Q: What surface of the target, a DUF6299 domain-containing protein from Streptomyces, does this 68-residue minibinder cover?

The target is: MHGTRMALAGLAALAATAVFTAPAGATSFDQGITVRSYGHISEDGAVTVSGTYHCNTPSPRGKVQIAAAVVQGGTRLAFGGGEAECDGREHAWEATGSLRYTPDVHPGPAVAEARLNEIHFSGLMPRSIDTVAEDRRDIRLIAQS

The starting binder is: DKEKEDFKKMKKLMKEYIDDPQKYKDEYSNDDVILLFKAFIKRLDDPELKKELKELLEELKKKFQENQ

Predicted structure:
């Protein structure tokens, strides 16, 4: 079950620990994301993972973002995949992260995670974030020049 | 104006995170924090405000990765 988390701009509302039970309708949306079983590491320190997703039109103030992460050993590298197109159709996604601060990621087995996150805004300020779909998969990082 | 006020609030928040990366660890993952700050920066119109926050965001990313 994906829960709604308050965004940083709503930190004053951190006491909103009241159980906001996700309504059954939250599970009625046909949303999903998948990660391919392989990704790439370039010589210049870029890690690329990819897959497909689909989502329906979000709530009026919501924007859906793709978030990816690669875990290898005790190291986690997280990066964004951009804004999702939520029109009910399947789309490809690709996300690239930098090893600039995380040199301990190498070719070979790893775990990839991908999420569709809906962020709700009030004006410019993000007020909440809700994971509406996710995938976690064993992958192989392949060296690529 | 409103953009400048929101910028100041987010800048302060980012600096608090840089100074104490574990302050809200039970409420937000580091990934969500980075995602939310990036989403805010993308919505700013003023390129100089964007540049300033992008520099802080890189510092925060470094802080999070070094503390893994």
């Amino acid at each position: 079950m994906h829960g709604t988390r308050m965004a940083l701009a709503g930190l004053a509302a951190l006491a909103a620990t009241a159980v906001f039970t996700a309504p059954a309708g939250a599970t009625s949306f046909d949303q999903g994301i998948t990660v391919r079983s392989y990704g790439h590491i370039s010589e210049d320190g870029a890690v690329t993972v990819s897959g497909t997703y689909h989502c329906n039109t979000p709530s009026p103030r919501g924007k859906v973002q793709i978030a990816a992460a690669v875990v290898q050993g005790g190291t986690r590298l997280a990066f964004g995949g951009g804004e999702a197109e939520c029109d009910g159709r399947e789309h490809a996604w690709e996300a690239t992260g930098s090893l600039r601060y995380t040199p301990d990621v190498h070719p070979g087995p790893a775990v990839a995670e991908a999420r569709l996150n809906e962020i709700h805004f009030s004006g410019l300020m993000p007020r909440s974030i809700d994971t509406v779909a996710e995938d976690r998969r064993d992958i192989r990082l392949i060296a690529q020049s | 104006d409103k953009e400048k006020e929101d910028f100041k609030k987010m800048k302060k928040l980012m600096k608090e995170y840089i100074d104490d990366p574990q302050k809200y660890k039970d409420e937000y993952s580091n990934d969500d924090v980075i995602l939310l700050f990036k989403a805010f920066i993308k919505r700013l119109d003023d390129p100089e405000l964007k540049k300033e926050l992008k520099e802080l965001l890189e510092e925060l990313k470094k802080k999070f990765q070094e503390n893994q």

A: It covers part of the target's strands, neighbouring loops and a leucine-rich stretch near the N-terminus. Binder helix 3 lies against target I119, F121 and L124 to P126, helix 1 reaches target L8 and M125, and helix 4 meets target Y101. Every structure and binding effect here is computed by a prediction model rather than measured.

Q: Binder L13 rests against target L8. Evaluate L13→I: better, worse or equivalent?

A: Equivalent, by prediction, so the starting design remains the incumbent, the best so far. I13 has no steady contact, and binder V33 and F37 also leave target L8, while binder E27 gains a salt bridge to target R5. The leucine's contact seems dispensable.

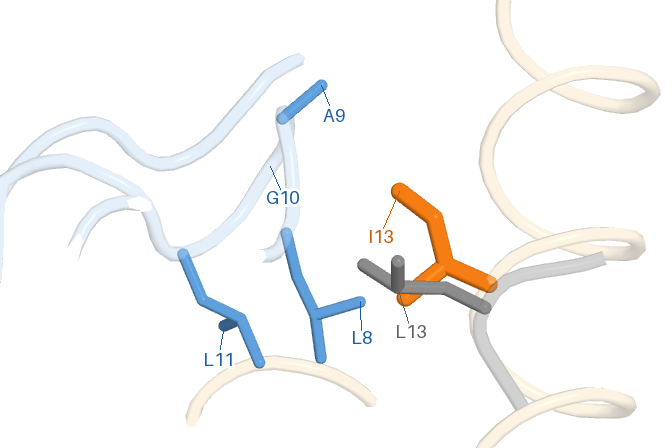
L13→I near target L8 and L11, with the old side chain gray, the new one orange and target residues blue. In every panel, a dashed line is a polar contact in that particular model; a bond that most other predictions lack is treated as absent in the text.

Q: Is M10→I + Y24→I + Q65→F predicted to bind more tightly or loosely than the incumbent? M10 touches target M125 and P126, Y24 has no steady partner, and Q65 lies against target Y101 and T102, hydrogen-bonding to the latter.

A: More loosely, the model predicts. The binder shifts, I10 keeps only target M125, I24 stays unengaged, and binder L13, Y17 and V33 leave target L8. F65 retains its neighbours but cannot form the hydrogen bond. Any of these losses could contribute.

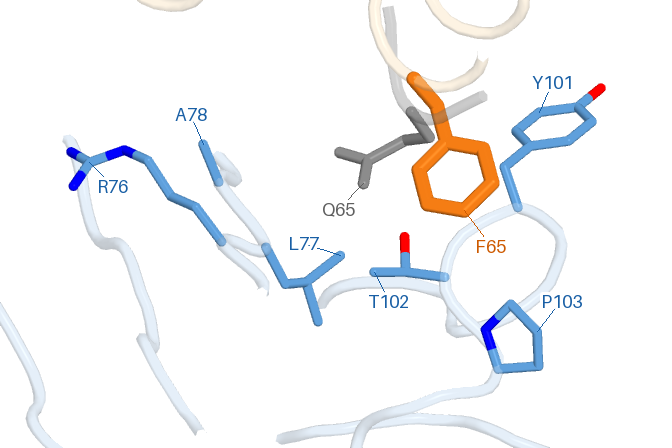
Q65→F near target Y101 and T102.

Q: A39 and R43 both touch target F121, and R43 hydrogen-bonds to the backbone of target G123. Does A39→K + R43→K help or harm?

A: It harms predicted binding greatly, leaving no reliable placement for the binder. A long, charged lysine may fit poorly in alanine's space, or arginine's bond may be missed; the two effects cannot be separated.

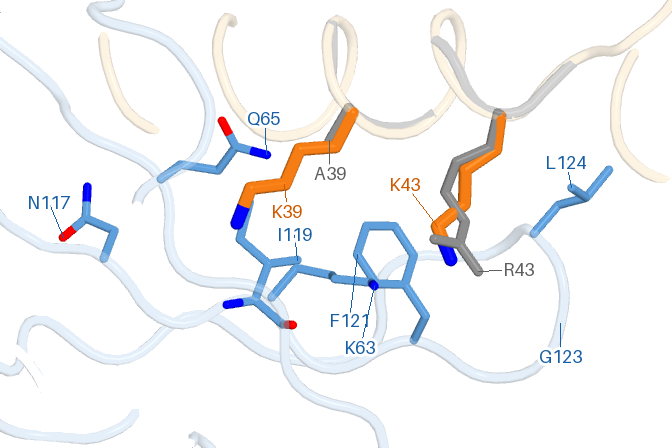
A39→K + R43→K laid onto the earlier pose, near target F121 and G123.

Q: F40 sits against target L124, M125 and P126. Is the binder improved by F40→W?

A: It appears not; predicted binding worsens sharply, and the model cannot settle on a pose. Tryptophan is also aromatic, so the site probably demands a particular size and shape.

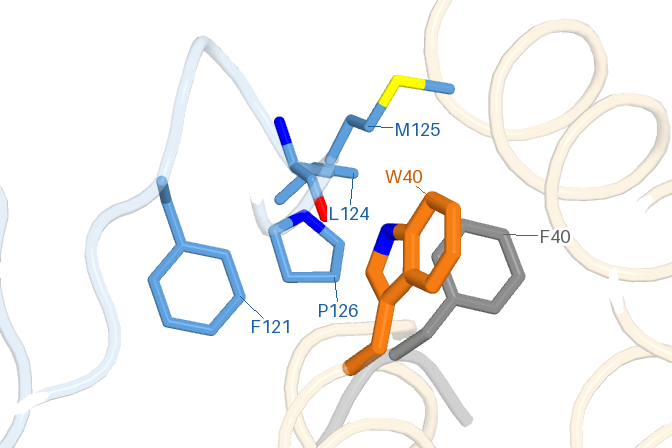
F40→W near target L124, M125 and P126.

Q: Evaluate R43→E + K61→R + K62→I. R43 holds target F121 and G123, and both lysines lean on target Y101.

A: Worse, as modelled. E43 keeps target F121 and pairs with target K63, but loses the backbone bond. R61 leaves the tyrosine and only grazes target A78, while I62 stays. Several binder contacts with target L8 also disappear, so the new salt bridge apparently cannot cover the losses.

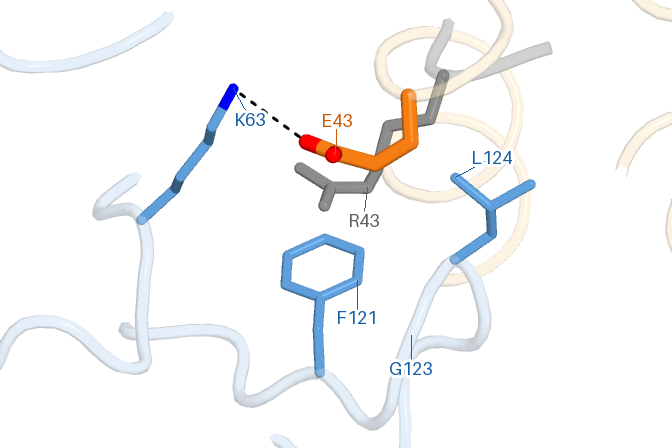
R43→E near target K63, F121 and G123.

Q: A39 touches target F121. Is predicted binding tighter or looser with A39→V?

A: Predicted to be tighter, making this the incumbent. V39 reaches target Q65 as well as F121, and binder L35 also meets that glutamine. Valine probably fills spare room, outweighing the loss of binder F40's contact with target P126 and binder K42's salt bridge to target E83.

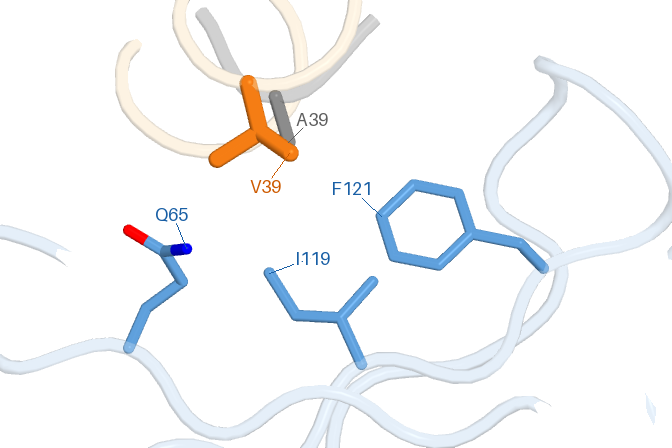
A39→V near target Q65, I119 and F121.

Q: D32, originally paired with target R5, now touches target I129. Does D32→F help or harm?

A: It does severe predicted harm, with no trustworthy pose. A bulky, uncharged ring may be ill suited to a spot within reach of an arginine.

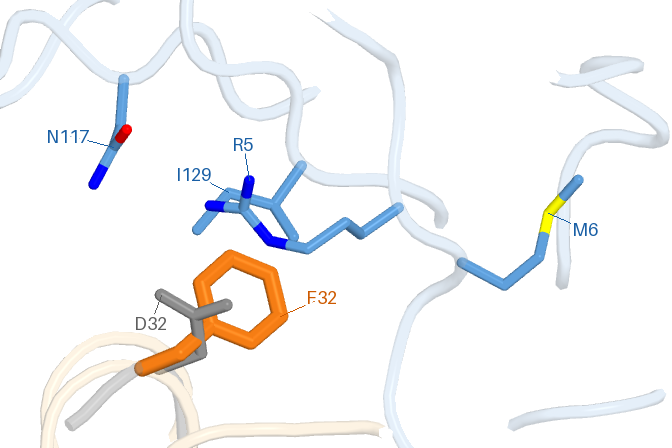
D32→F laid onto the earlier pose, near target R5 and I129.

Q: K9 and L13 have no steady partners in the incumbent, and binder Q65 touches target Y101. Is K9→R + L13→A + Q65→N an improvement?

A: Apparently not; computed binding worsens. N65 keeps target Y101 and hydrogen-bonds to its backbone, and A13 stays unengaged. R9 comes close to target R127, so repulsion between like charges is a plausible, though unisolated, cause.

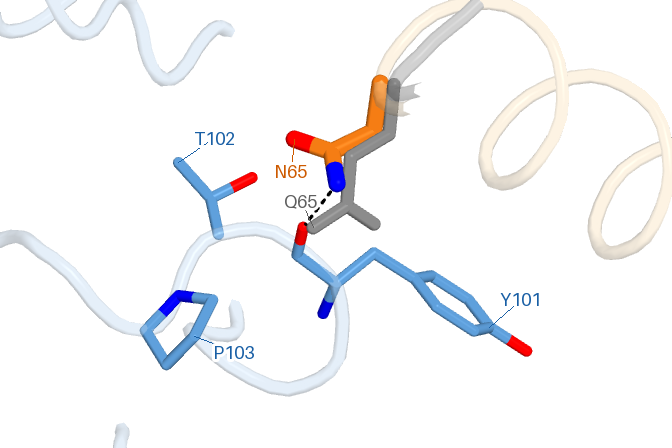
Q65→N near target Y101 and T102.

Q: Y28 now just brushes target A7. Evaluate Y28→H.

A: Equivalent in the prediction, so the incumbent stays. H28 makes no lasting contact, and there was probably little to lose.

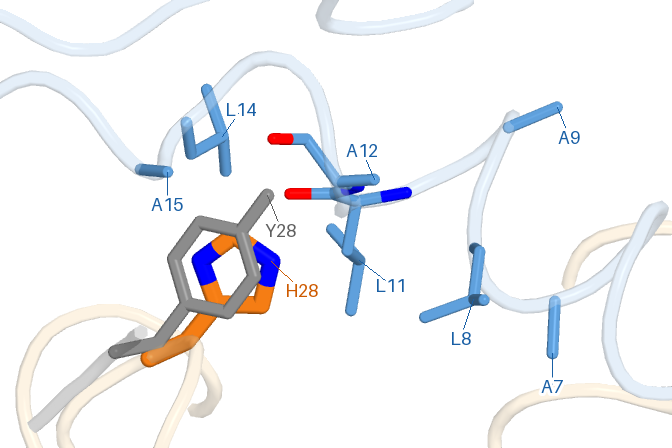
Y28→H near target A7, L8 and L11.

Q: Is modelled binding tighter or looser with D26→K + Y28→I + V33→A? Of these, only Y28 reaches the target, faintly, at A7.

A: Tighter, according to the model, and all three are carried forward. None of the new residues touches the target steadily, so contacts do not explain the gain.

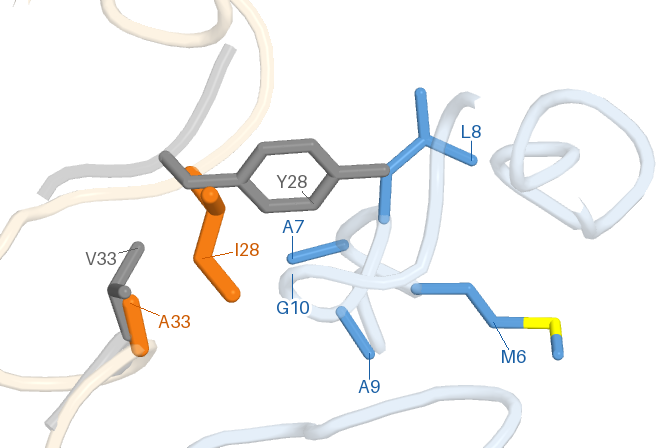
Y28→I + V33→A near target M6, A7 and L8.

Q: K15 has no steady partner. Does K15→E help or harm?

A: Neither, by prediction, and it is not kept. E15 is also away from the target, which likely explains why reversing the charge matters so little.

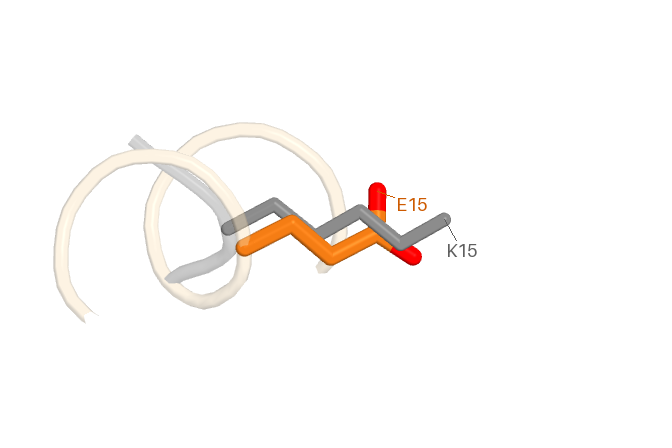
K15→E, with no target residue close enough to draw.

Q: M10 touches target M125 and P126, while Y17 now has no regular contact. Does M10→I + Y17→L improve the binder?

A: It appears so; predicted binding strengthens, and this becomes the incumbent. I10 spans target L8 and M125, while L17 stays unengaged. Binder Y24 and I28 gain target L11, and binder D32 trades target I129 for its R5 salt bridge. Better seating on the target's leucines may be the reason, but M10→I also appeared in a weaker design and cannot take the credit alone.

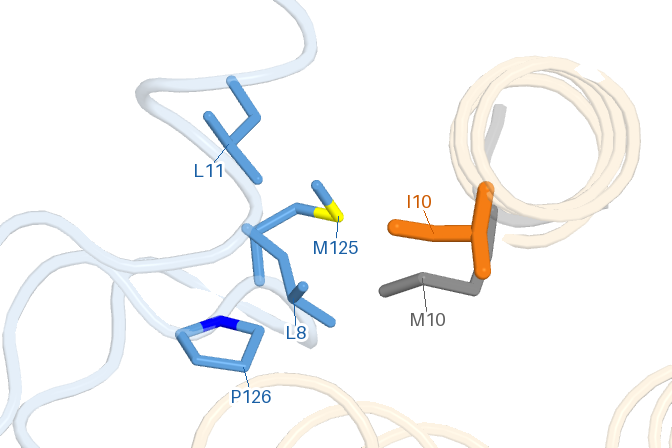
M10→I near target L8, L11, M125 and P126.

Q: Evaluate K62→V + Q68→S. K62 leans on target Y101, and Q68 lies against target R76, hydrogen-bonding to its backbone.

A: A worse binder, as computed. V62 still touches the tyrosine, but S68 loses the arginine. Serine may be too short to secure the binder's tail, though the valine could contribute.

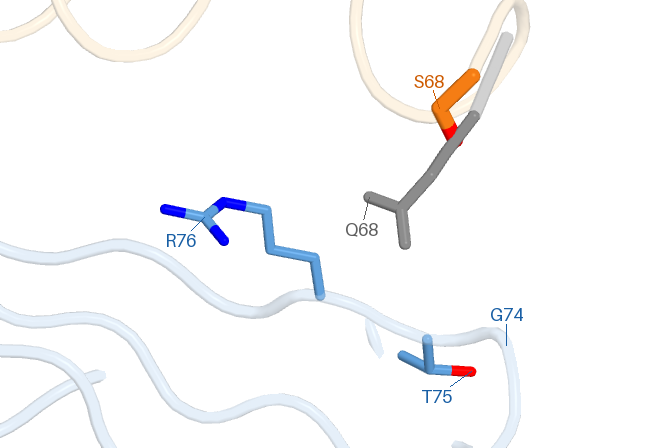
Q68→S near target T75 and R76.

Q: E3 touches target L124, D32 pairs with target R5, and F40 covers target L124 and M125. Is E3→R + D32→S + F40→L expected to be tighter or looser?

A: Much looser in the prediction, with no dependable pose. Removing both a salt bridge's acid and the aromatic ring could explain it, but no mutation is isolated.

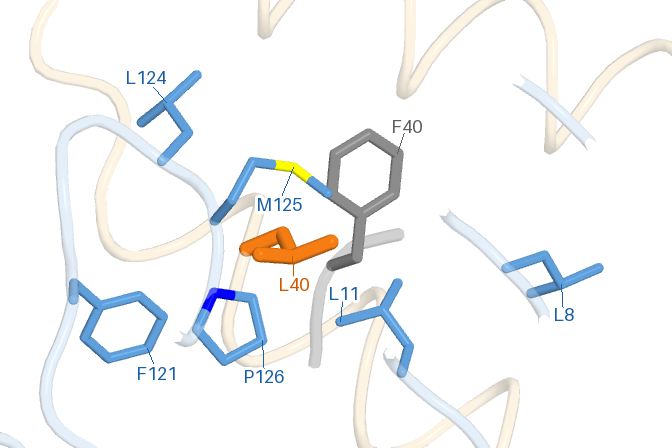
F40→L near target F121, L124 and M125.

Q: R43 still touches target F121 and bonds to the backbone of target G123. Does R43→M help or harm?

A: It harms modelled binding. M43 contacts target F121 and L124 but loses the hydrogen bond, and binder L36 leaves target I129. Hydrophobic contact apparently cannot replace arginine's polar tip.

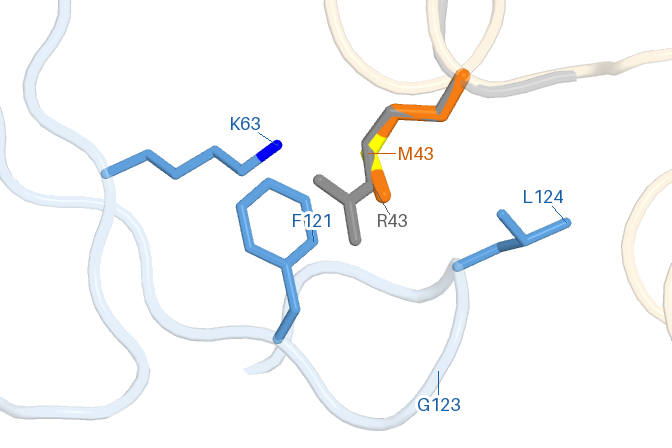
R43→M near target F121, G123 and L124.

Q: Is the binder improved by F40→M, replacing the ring against target L124 and M125?

A: No; predicted binding falls steeply. M40 touches target M125 and P126 instead, and the binder shifts, pulling its E3, D6 and I10 off target L124, M125 and L8, respectively, despite new contacts elsewhere. Since tryptophan also fares badly, phenylalanine's exact shape probably sets the pose.

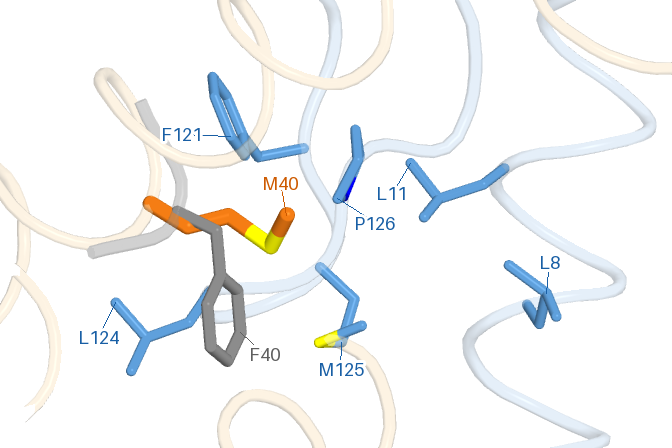
F40→M near target L124, M125 and P126.

Q: Evaluate L36→F + F40→M + R43→Q. L36 nestles among target A7, L8, I119, P126 and I129, F40 covers target L124 and M125, and R43 holds target F121 and G123.

A: Far worse by prediction, with no credible placement. F40→M is already very damaging alone, so this says little about the other two.

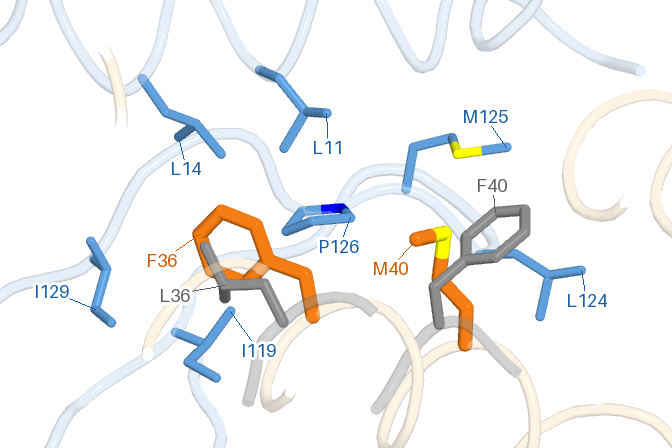
L36→F + F40→M near target I119, M125, P126 and I129.

Q: K9 has no steady partner, E27 lies against target M6, L11 and L14, and E58 pairs with target R100. Is K9→L + E27→G + E58→D predicted to be tighter or looser?

A: Neither; it is expected to bind about as well, and the incumbent stays. L9 gains target A12, G27 only skims target M6, and D58 swaps the salt bridge for a hydrogen bond to target Y101, which binder K61 leaves. Gains and losses may cancel.

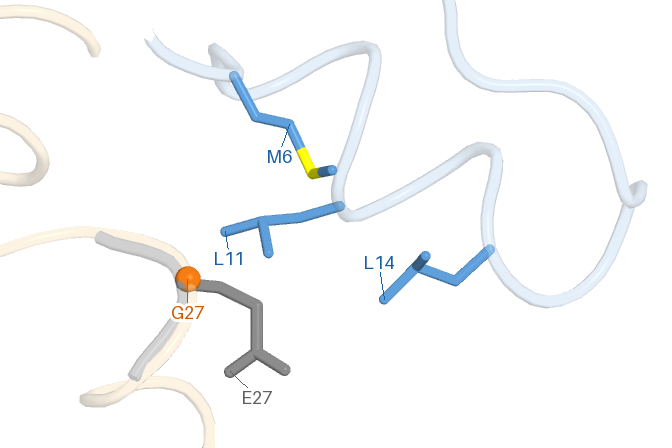
E27→G near target M6, L11 and L14.

Q: Does E3→K + D31→E + K62→E help or harm? E3 touches target L124, D31 pairs with target R76 and touches A78, and K62 leans on target Y101.

A: It harms predicted binding greatly. All three positions keep their partners, although binder L36 loses target I129 and binder Q68 loses its packing on target R76. The charge reversals or the longer acid may be responsible, but the contacts hardly explain so large a drop.

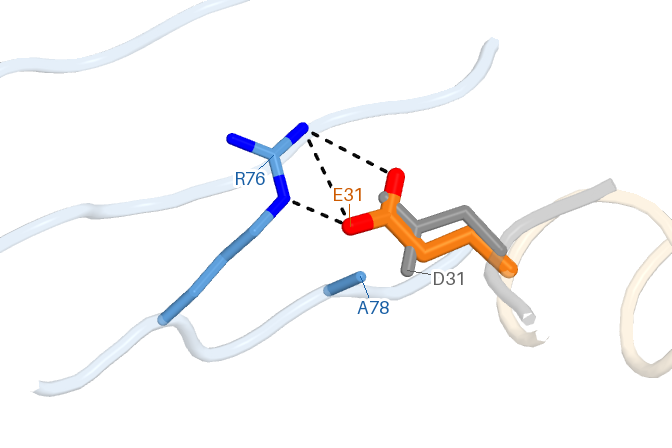
D31→E near target R76 and A78.

Q: Which design is best overall?

A: The one carrying M10→I + Y17→L + D26→K + Y28→I + V33→A + A39→V. It is predicted to bind far better than the start, with a confidently modelled interface.

Its sequence is: DKEKEDFKKIKKLMKELIDDPQKYKKEISNDDAILLFKVFIKRLDDPELKKELKELLEELKKKFQENQ

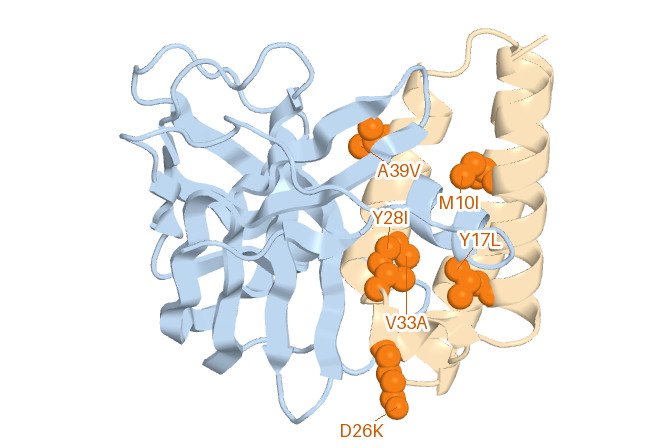
The final complex, with the target pale blue, the binder pale orange and side chains that differ from the start as orange spheres.

Q: What does this target want from a binder?

A: The predictions favor a closely fitted hydrophobic face on binder helix 3: phenylalanine at 40 against target L124 and M125, valine at 39 against target Q65 and F121, and arginine at 43 bonding to the target's G123 backbone. Binder L36 sits centrally, though it is never changed alone.

Around that core, the best design places binder I10, Y24 and I28 on target L8 or L11, aspartates at 31 and 32 against target R76 and R5, and glutamines at 65 and 68 bonding to target T102 and R76. Support for these comes mostly from contacts and combined mutations.

The predictions argue against swapping out binder F40 or R43 and against a bulky ring at 32, and more tentatively against lysine at 39 or added positive charge near target R127. Binder positions 13, 15 and 28 tolerate the single substitutions tried.